# Designing an antibody Fv against hydrogenase maturation factor HypA

Target, HypA from Bacillaceae: MHEMALMGEIVHLIEQDARSKEMKQVKKVELLVGTLSNVLPDALQFAFDVYKVQADNCLTADAELVIHMERARAICAICGKEYEPATKITQCPTCLLPSGNIVAGETFRILAYEGSLTT

Starting VH and VL, each numbered sequentially: VH: EVQLVESGGGVVQPGGSLRLSCAASGFTFSSYAMHWVRQAPGKGLEWVSVITAGSGSTYYADSVKGRFSISRDDSKNSLYLQMNSLRTEDTALYYCAKDRLPARPPGESPPDAIDVWGQGTTVTVSS VL: QSVLTQPPSASGTPGQRVTISCSGSSSLVGLISINWYQQLPGTAPKLLIYSNNKRPSGVPDRFSGSKSGTSASLAISGLQSEDEADYYCAAELLSGKPVFGGGTKLTVL

Structure prediction before any mutation:
Amino acid sequence: MHEMALMGEIVHLIEQDARSKEMKQVKKVELLVGTLSNVLPDALQFAFDVYKVQADNCLTADAELVIHMERARAICAICGKEYEPATKITQCPTCLLPSGNIVAGETFRILAYEGSLTT
Amino acid sequence: EVQLVESGGGVVQPGGSLRLSCAASGFTFSSYAMHWVRQAPGKGLEWVSVITAGSGSTYYADSVKGRFSISRDDSKNSLYLQMNSLRTEDTALYYCAKDRLPARPPGESPPDAIDVWGQGTTVTVSS
Amino acid sequence: QSVLTQPPSASGTPGQRVTISCSGSSSLVGLISINWYQQLPGTAPKLLIYSNNKRPSGVPDRFSGSKSGTSASLAISGLQSEDEADYYCAAELLSGKPVFGGGTKLTVL
Repeated sequence: MHEMALMGEIVHLIEQDARSKEMKQVKKVELLVGTLSNVLPDALQFAFDVYKVQADNCLTADAELVIHMERARAICAICGKEYEPATKITQCPTCLLPSGNIVAGETFRILAYEGSLTT
Repeated sequence: EVQLVESGGGVVQPGGSLRLSCAASGFTFSSYAMHWVRQAPGKGLEWVSVITAGSGSTYYADSVKGRFSISRDDSKNSLYLQMNSLRTEDTALYYCAKDRLPARPPGESPPDAIDVWGQGTTVTVSS
Repeated sequence: QSVLTQPPSASGTPGQRVTISCSGSSSLVGLISINWYQQLPGTAPKLLIYSNNKRPSGVPDRFSGSKSGTSASLAISGLQSEDEADYYCAAELLSGKPVFGGGTKLTVL
């Protein structure tokens, strides 16, 4: 999935919600991105910067994107050790087996956006 | 032992009003976002509204925006839905429902799931 | 336009494995956690699966969830007559605003 297409869907979703609240412009978008979500934050930022200079969407030219990272966590099903995995397929650092269950770091959410009723 | 008990349903004519209540127990009510979800007879689930913990920010489905108002009273462990300008398509069983996890600081919200539902209160809008 | 599409019905016989699909119309569904709810006849919905594949306490391990691309699946192995219910997938594309699939009526033959 390309982050440009993903950002387009995010902006569209926000625009529909903002319109239902009679907001005219959106000046800040906050996302939660897990480190294991396969989403590249720099590519998202680039895509956001492309969209905000286009005339046919709700973003202001000075709109801000804030990306909050959710750190990955796993718990070993054998020994119960909690650790930070680098990938979804993960090995417990104590047991040296593929026994880790991912409990955090896979999330993607549109946390919030800020808008105004005036141009 | 989390319990949610809805009340205030009834029969009303189009254009009328009703106020639904939900009494909560078995958890720290003030820490959780609370939802209303409805189900028309023989139909699927439709999310209606949410009120957040703390700030009490409110959000509505487009189908009810401007007509329904969600509120909470944390001192009474109670959730409310004021329904105005009712239409026949608002006929449904209305559930009170609780988010699975308590409110977290901005930027730390995990994916939400609704974990506890009440048994619902029936609203019938009929001429 | 439904964001999450489910088949309206599914069926199986006791002991079979049955799957119920949930297809997202948005690529965001591939990134966002999918939840599943079971609604037994005449009762309120119950959380069955959260975060794509996690079971709450009290849910038997014959219920499992998975997601590939923008499609999620609920699998029920060792099908039992008490599994006859409506099943709904759900996602939160915007925080705090869940969207439900249309539901699947599972019949146990």

Nothing here has been tested at the bench: all structures and effects on binding are model predictions.

## 1. VL S27I

Consider VL S27I, in CDR-L1. Is it predicted to raise, lower or preserve binding?

Result: It lowers predicted binding sharply. VL Ser27 hydrogen-bonds to the target's Glu9 through both backbone and side chain. Isoleucine has no hydroxyl to offer, but the model cannot place this variant reliably, leaving the cause uncertain.

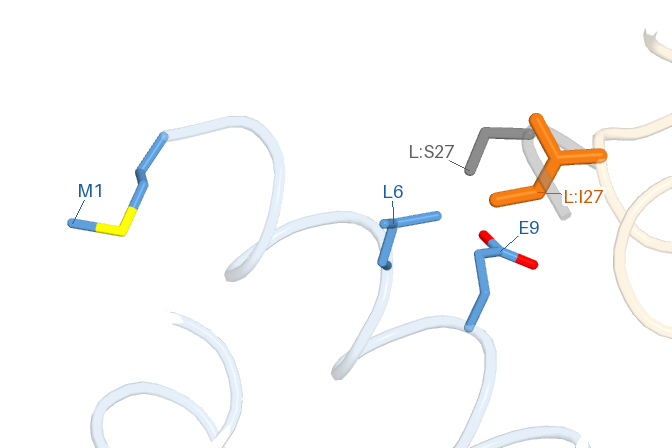
VL S27I near the target's Met1, Leu6 and Glu9, with the old side chain gray, the new one orange and target residues blue. Only one of the repeated predictions is pictured each time, with dashes for its possible hydrogen bonds; the text goes by what most predictions agree on, which may be fewer bonds.

## 2. VH Y59I and VL L31Y

Is VH Y59I with VL L31Y expected to be affinity-enhancing or affinity-reducing?

Result: Expected to be strongly reducing. In the running best, VH Tyr59 in CDR-H2 rests against the target's Lys21, while VL Leu31 meets its hydrophobic Leu6, Val39 and Phe108. No dependable complex emerges, and neither mutation can be singled out.

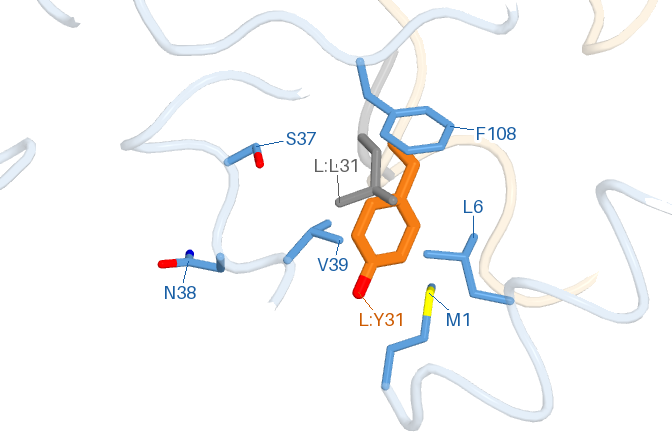
VL L31Y laid onto the earlier pose, near the target's Leu6, Val39 and Phe108.

## 3. VH P111V and VL L28M

Where does VH P111V with VL L28M belong: stronger binder, weaker binder or no change?

Result: A much weaker predicted binder, with no settled pose. VH Pro111 in CDR-H3 only grazes the target's Thr107 and Arg109, whereas VL Leu28 nestles against its Leu6, Ile10 and Phe108. Flexible methionine might fit this patch less well, though valine could also disturb CDR-H3.

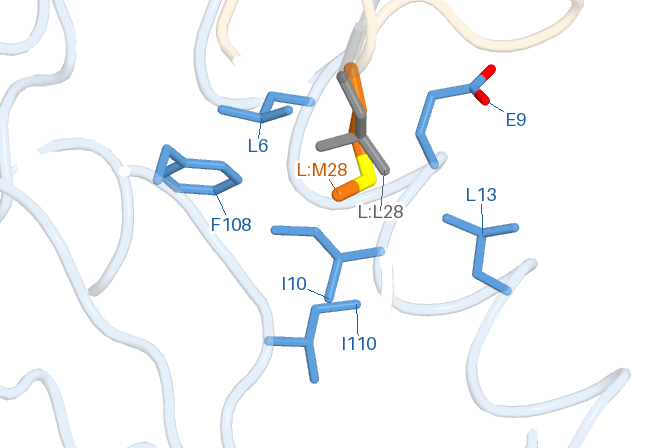
VL L28M among the target's Leu6, Ile10, Leu13 and Phe108.

## 4. VH G107P and VL L93G

Consider VH G107P with VL L93G. Does modelled binding rise, fall or hold?

Result: It falls steeply, and the docking becomes unreliable. VH Gly107 skims the target's Leu32 and His68, and VL Leu93 in CDR-L3 leans on its Leu13. Proline stiffens one loop while glycine strips a hydrophobic side chain from the other; either could be responsible.

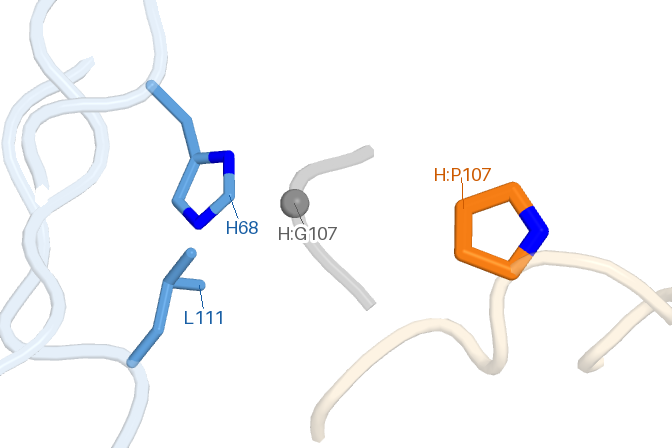
VH G107P laid onto the earlier pose, near the target's His68 and Leu111.

## 5. VH P111D and VL I32W

Should VH P111D with VL I32W enhance or reduce predicted affinity?

Result: Expected to reduce it greatly. VH Pro111 lies near the target's Arg109, and VL Ile32 sits against its Phe108. Aspartate could in principle pair with the arginine, and tryptophan stack with the phenylalanine, yet no convincing pose results. Crowding or an altered loop may be the cause.

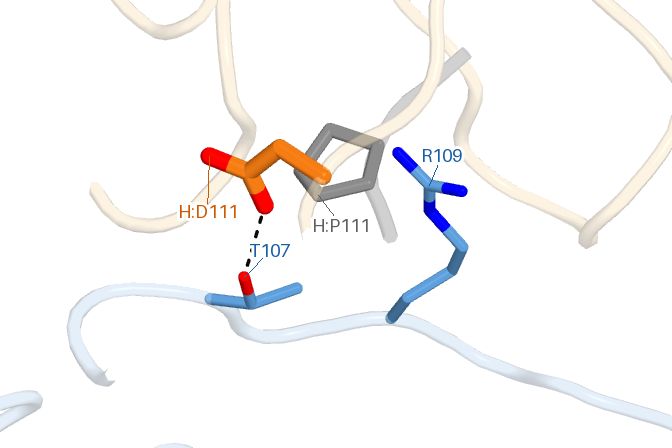
VH P111D beside the target's Thr107 and Arg109.

## 6. VH S109D and VL E92D

Sort VH S109D with VL E92D: stronger binder, weaker binder or no change?

Result: Essentially no predicted change. The shorter VL Asp92 keeps the salt bridge to the target's Arg109. VH Ser109 brushes the target's Leu32 and Leu111, while its replacement finds no lasting partner.

The pose shifts. VH Arg100 and Arg104 gain hydrogen bonds to the target backbone at Val103 and Arg71, respectively, although the latter brings two positive charges together. VH Lys65 loses its bond to the target's Ser20 backbone, VL Ser27 its backbone bond to Glu9, and VL Leu28 its contact with Leu6. The exchanges appear to cancel, and the starting design remains the running best.

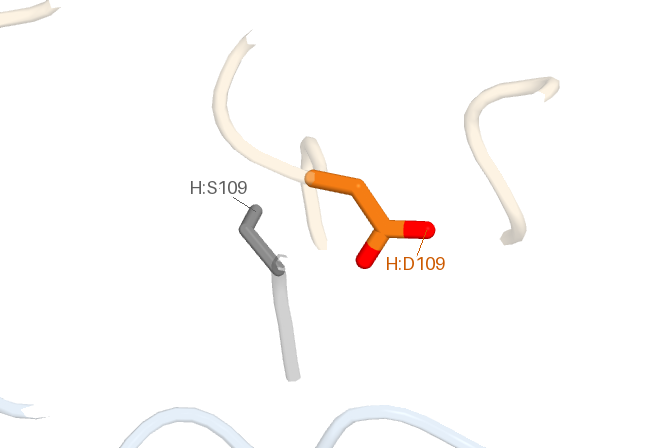
VH S109D, with the old binder laid onto the new pose and no target residue close enough to draw.

## 7. VL L28R

Consider VL L28R. Does it raise, lower or preserve computed binding?

Result: It lowers computed binding drastically, leaving no trustworthy pose. VL Leu28 lies against the target's Leu6, Ile10 and Phe108. This oily patch probably suits a compact, branched hydrocarbon far better than a long, charged arginine.

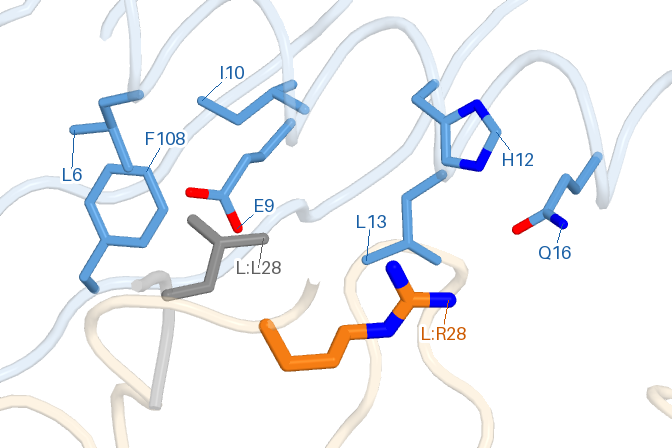
VL L28R laid onto the earlier pose, near the target's Leu6, Ile10 and Phe108.

## 8. VH G107A

Is VH G107A expected to be affinity-enhancing or affinity-reducing?

Result: Expected to be neither, so it is not kept. VH Ala107 adds glancing contacts with the target's Met69 and Glu70 to those with Leu32 and His68. Meanwhile, VL Leu28 loses the target's Ile10 and Phe108, and VL Ser95 its hydrogen bond to Arg109. A methyl group seems tolerable at this peripheral position.

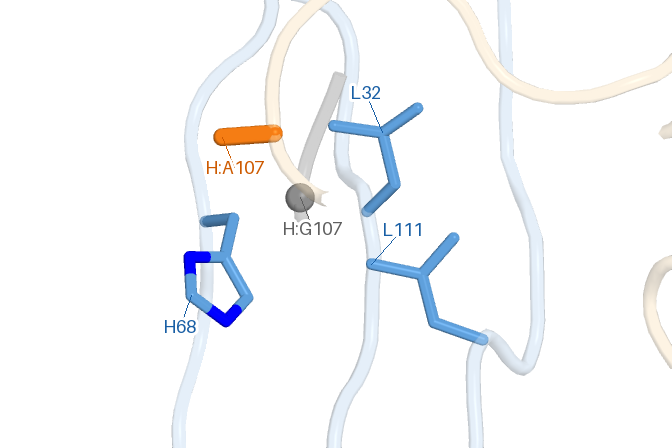
VH G107A near the target's Leu32, His68 and Leu111.

## 9. VL S27I and L31Y

Which bin fits VL S27I with L31Y: stronger binder, weaker binder or no change?

Result: A stronger predicted binder, which becomes the running best. VL Ile27 trades serine's hydrogen bonds to Glu9 for packing against the target's helical Ala5, Leu6 and Glu9. VL Tyr31 covers the target's Leu6, Val39 and Phe108, as leucine does. Between them, VL Leu28 exchanges the target's Phe108 for Leu13 and Ile110.

Both mutations appear earlier in poor variants, S27I on its own. The isoleucine therefore seems to need the tyrosine, perhaps because the ring helps seat CDR-L1 on the hydrophobic patch.

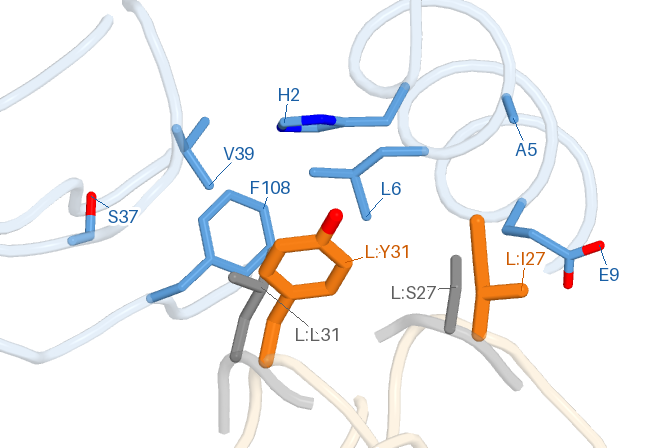
VL S27I and L31Y with the target's Ala5, Leu6, Glu9, Val39 and Phe108.

## 10. VL L93F and G96F

Consider VL L93F with G96F. Does predicted binding rise, fall or hold?

Result: It rises, and both mutations join the running best. VL Leu93 by now only skims the target's Leu13 and Ile110, whereas the larger phenylalanine packs against Leu13. VL Gly96 grazes the target's Arg109, but its replacement has no consistent contact. VL Ser95 gains a hydrogen bond to the target's Ile110 backbone, while VL Leu28 loses touch with that residue. Fuller packing or a reshaped CDR-L3 could explain the gain; their shares are unknown.

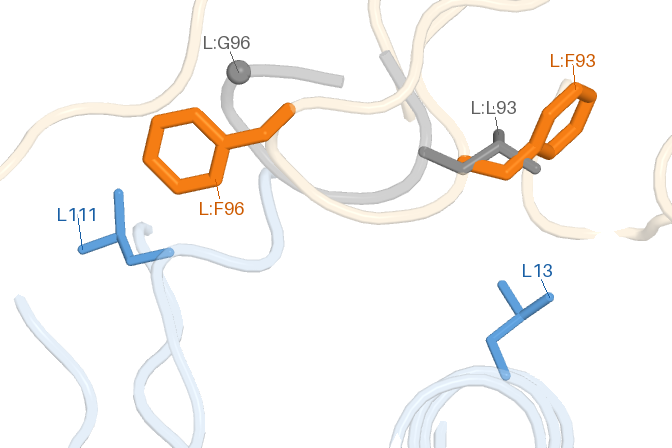
VL L93F and G96F near the target's Leu13 and Leu111.

## 11. VL F93N and K97L

Is VL F93N with K97L expected to enhance or reduce affinity?

Result: Expected to reduce it severely. Polar VL Asn93 merely brushes the target's Leu13, Arg109 and Ile110, and neutral VL Leu97 forfeits lysine's salt bridge to Asp17. The pose moves, costing VL Leu94 its contact with the target's Asp17 and VL Ser95 its newly gained bond. Lost packing and lost charge pairing are both plausible causes.

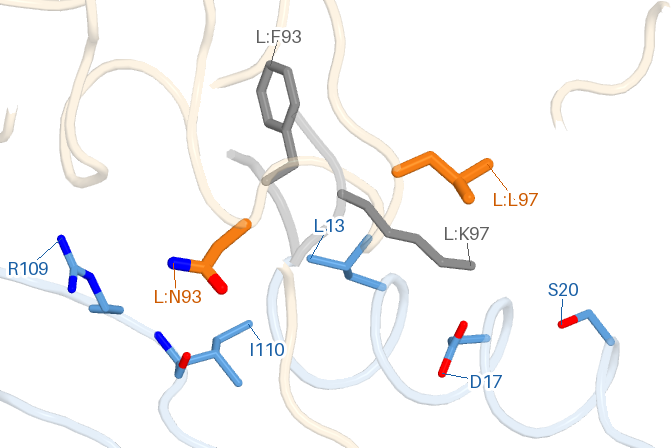
VL F93N and K97L with the target's Leu13, Asp17, Arg109 and Ile110.

## 12. VL S26L

Sort VL S26L: stronger binder, weaker binder or no change?

Result: A far weaker predicted binder, whose placement is uncertain. VL Ser26 hydrogen-bonds to the target's Glu9, which leucine's side chain cannot do. With isoleucine already at VL position 27, the carboxylate may be left without a polar partner.

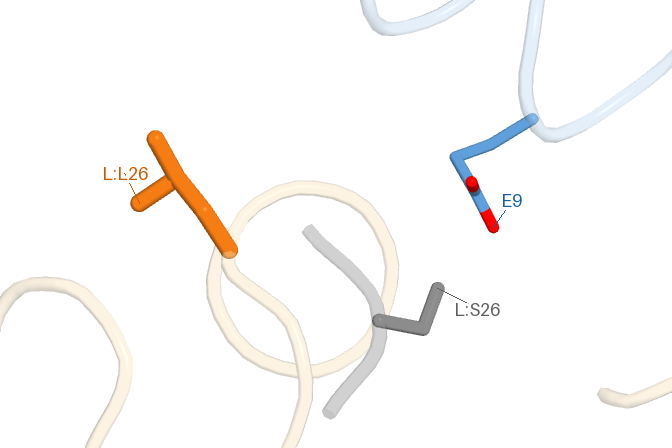
VL S26L laid onto the earlier pose, beside the target's Glu9.

## 13. VL F93Y and F96W

Consider VL F93Y with F96W. Does the pair raise, lower or preserve modelled binding?

Result: It lowers modelled binding substantially. VL Tyr93 makes only faint contact with the target's Leu13, where phenylalanine packs. VL Trp96 reaches the target's Asp17 and Tyr113, but the pose shifts, separating VL Ile27 from Ala5 and VL Leu94 from Asp17. The added hydroxyl or the larger ring may displace the binder.

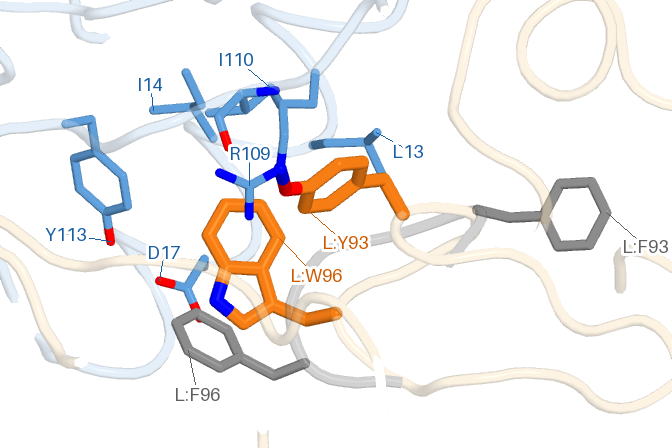
VL F93Y and F96W near the target's Leu13, Asp17 and Tyr113, with the old binder laid onto the new pose.

## 14. VH P111A

Is VH P111A expected to be affinity-enhancing or affinity-reducing?

Result: Expected to be enhancing, and it is kept. In the running best, the VH Pro111 backbone hydrogen-bonds to the target's Arg109. Alanine preserves that bond, and VH Ser109 gains a backbone hydrogen bond to the target's Glu70. Removing the ring may let CDR-H3 settle closer. Valine and aspartate fare badly here, but each comes with a second mutation, so a need for small size is unproven.

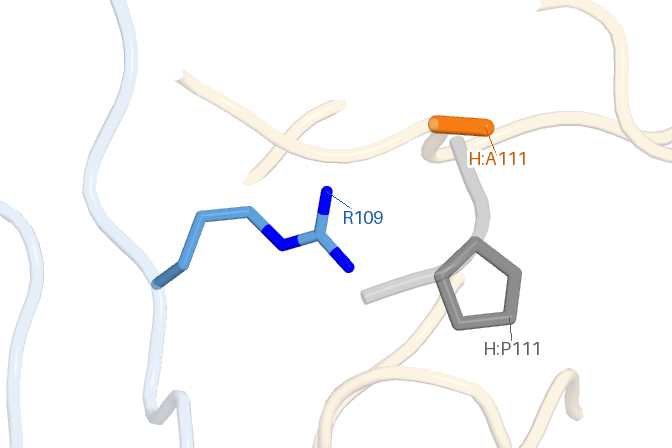
VH P111A beside the target's Arg109, with the old binder laid onto the new pose.

## What HypA wants from a binder

The best design carries VH P111A and VL S27I, L31Y, L93F and G96F. It has a confidently modelled interface and is predicted to bind far better than the start.

Final sequences: VH: EVQLVESGGGVVQPGGSLRLSCAASGFTFSSYAMHWVRQAPGKGLEWVSVITAGSGSTYYADSVKGRFSISRDDSKNSLYLQMNSLRTEDTALYYCAKDRLPARPPGESPADAIDVWGQGTTVTVSS VL: QSVLTQPPSASGTPGQRVTISCSGSSILVGYISINWYQQLPGTAPKLLIYSNNKRPSGVPDRFSGSKSGTSASLAISGLQSEDEADYYCAAEFLSFKPVFGGGTKLTVL

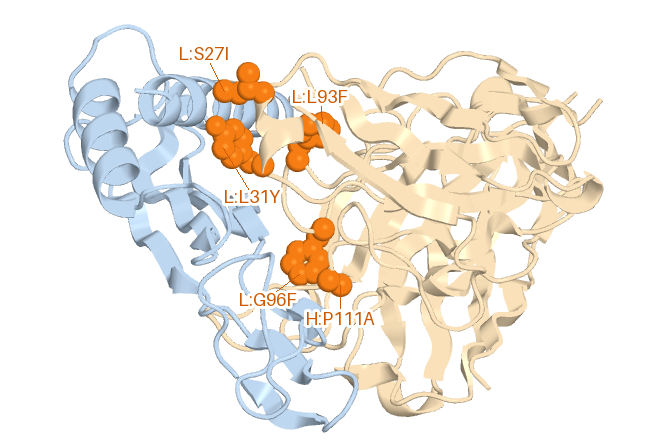
The final complex, with the target pale blue, the binder pale orange and the changed side chains as orange spheres.

The predictions favor hydrophobic CDR-L1 side chains over the target's Ala5, Leu6, Leu13, Val39 and Phe108: VL Ile27 together with Tyr31, plus Leu28 and Ile32. In CDR-L3, they favor VL Leu94 against the target's Ile110, and the Phe93 and Phe96 pair, although neither ring is a firm contact in the final model.

Around this core, the favored polar partners are VL Ser26 for the target's Glu9, VL Lys97 for Asp17, and an acid at VL position 92 for Arg109. VL Ser95 bonds to the target's Arg109 and Ile110 backbone, and CDR-H3, with VH Ala111, offers its backbone to Arg109 and Glu70.

The predictions argue against arginine at VL position 28, leucine at 26, and isoleucine at 27 without Tyr31. With less certainty, since these mutations come in pairs, they also discourage glycine or polar side chains at VL position 93, tryptophan at 32 or 96, and removing the charge at 97.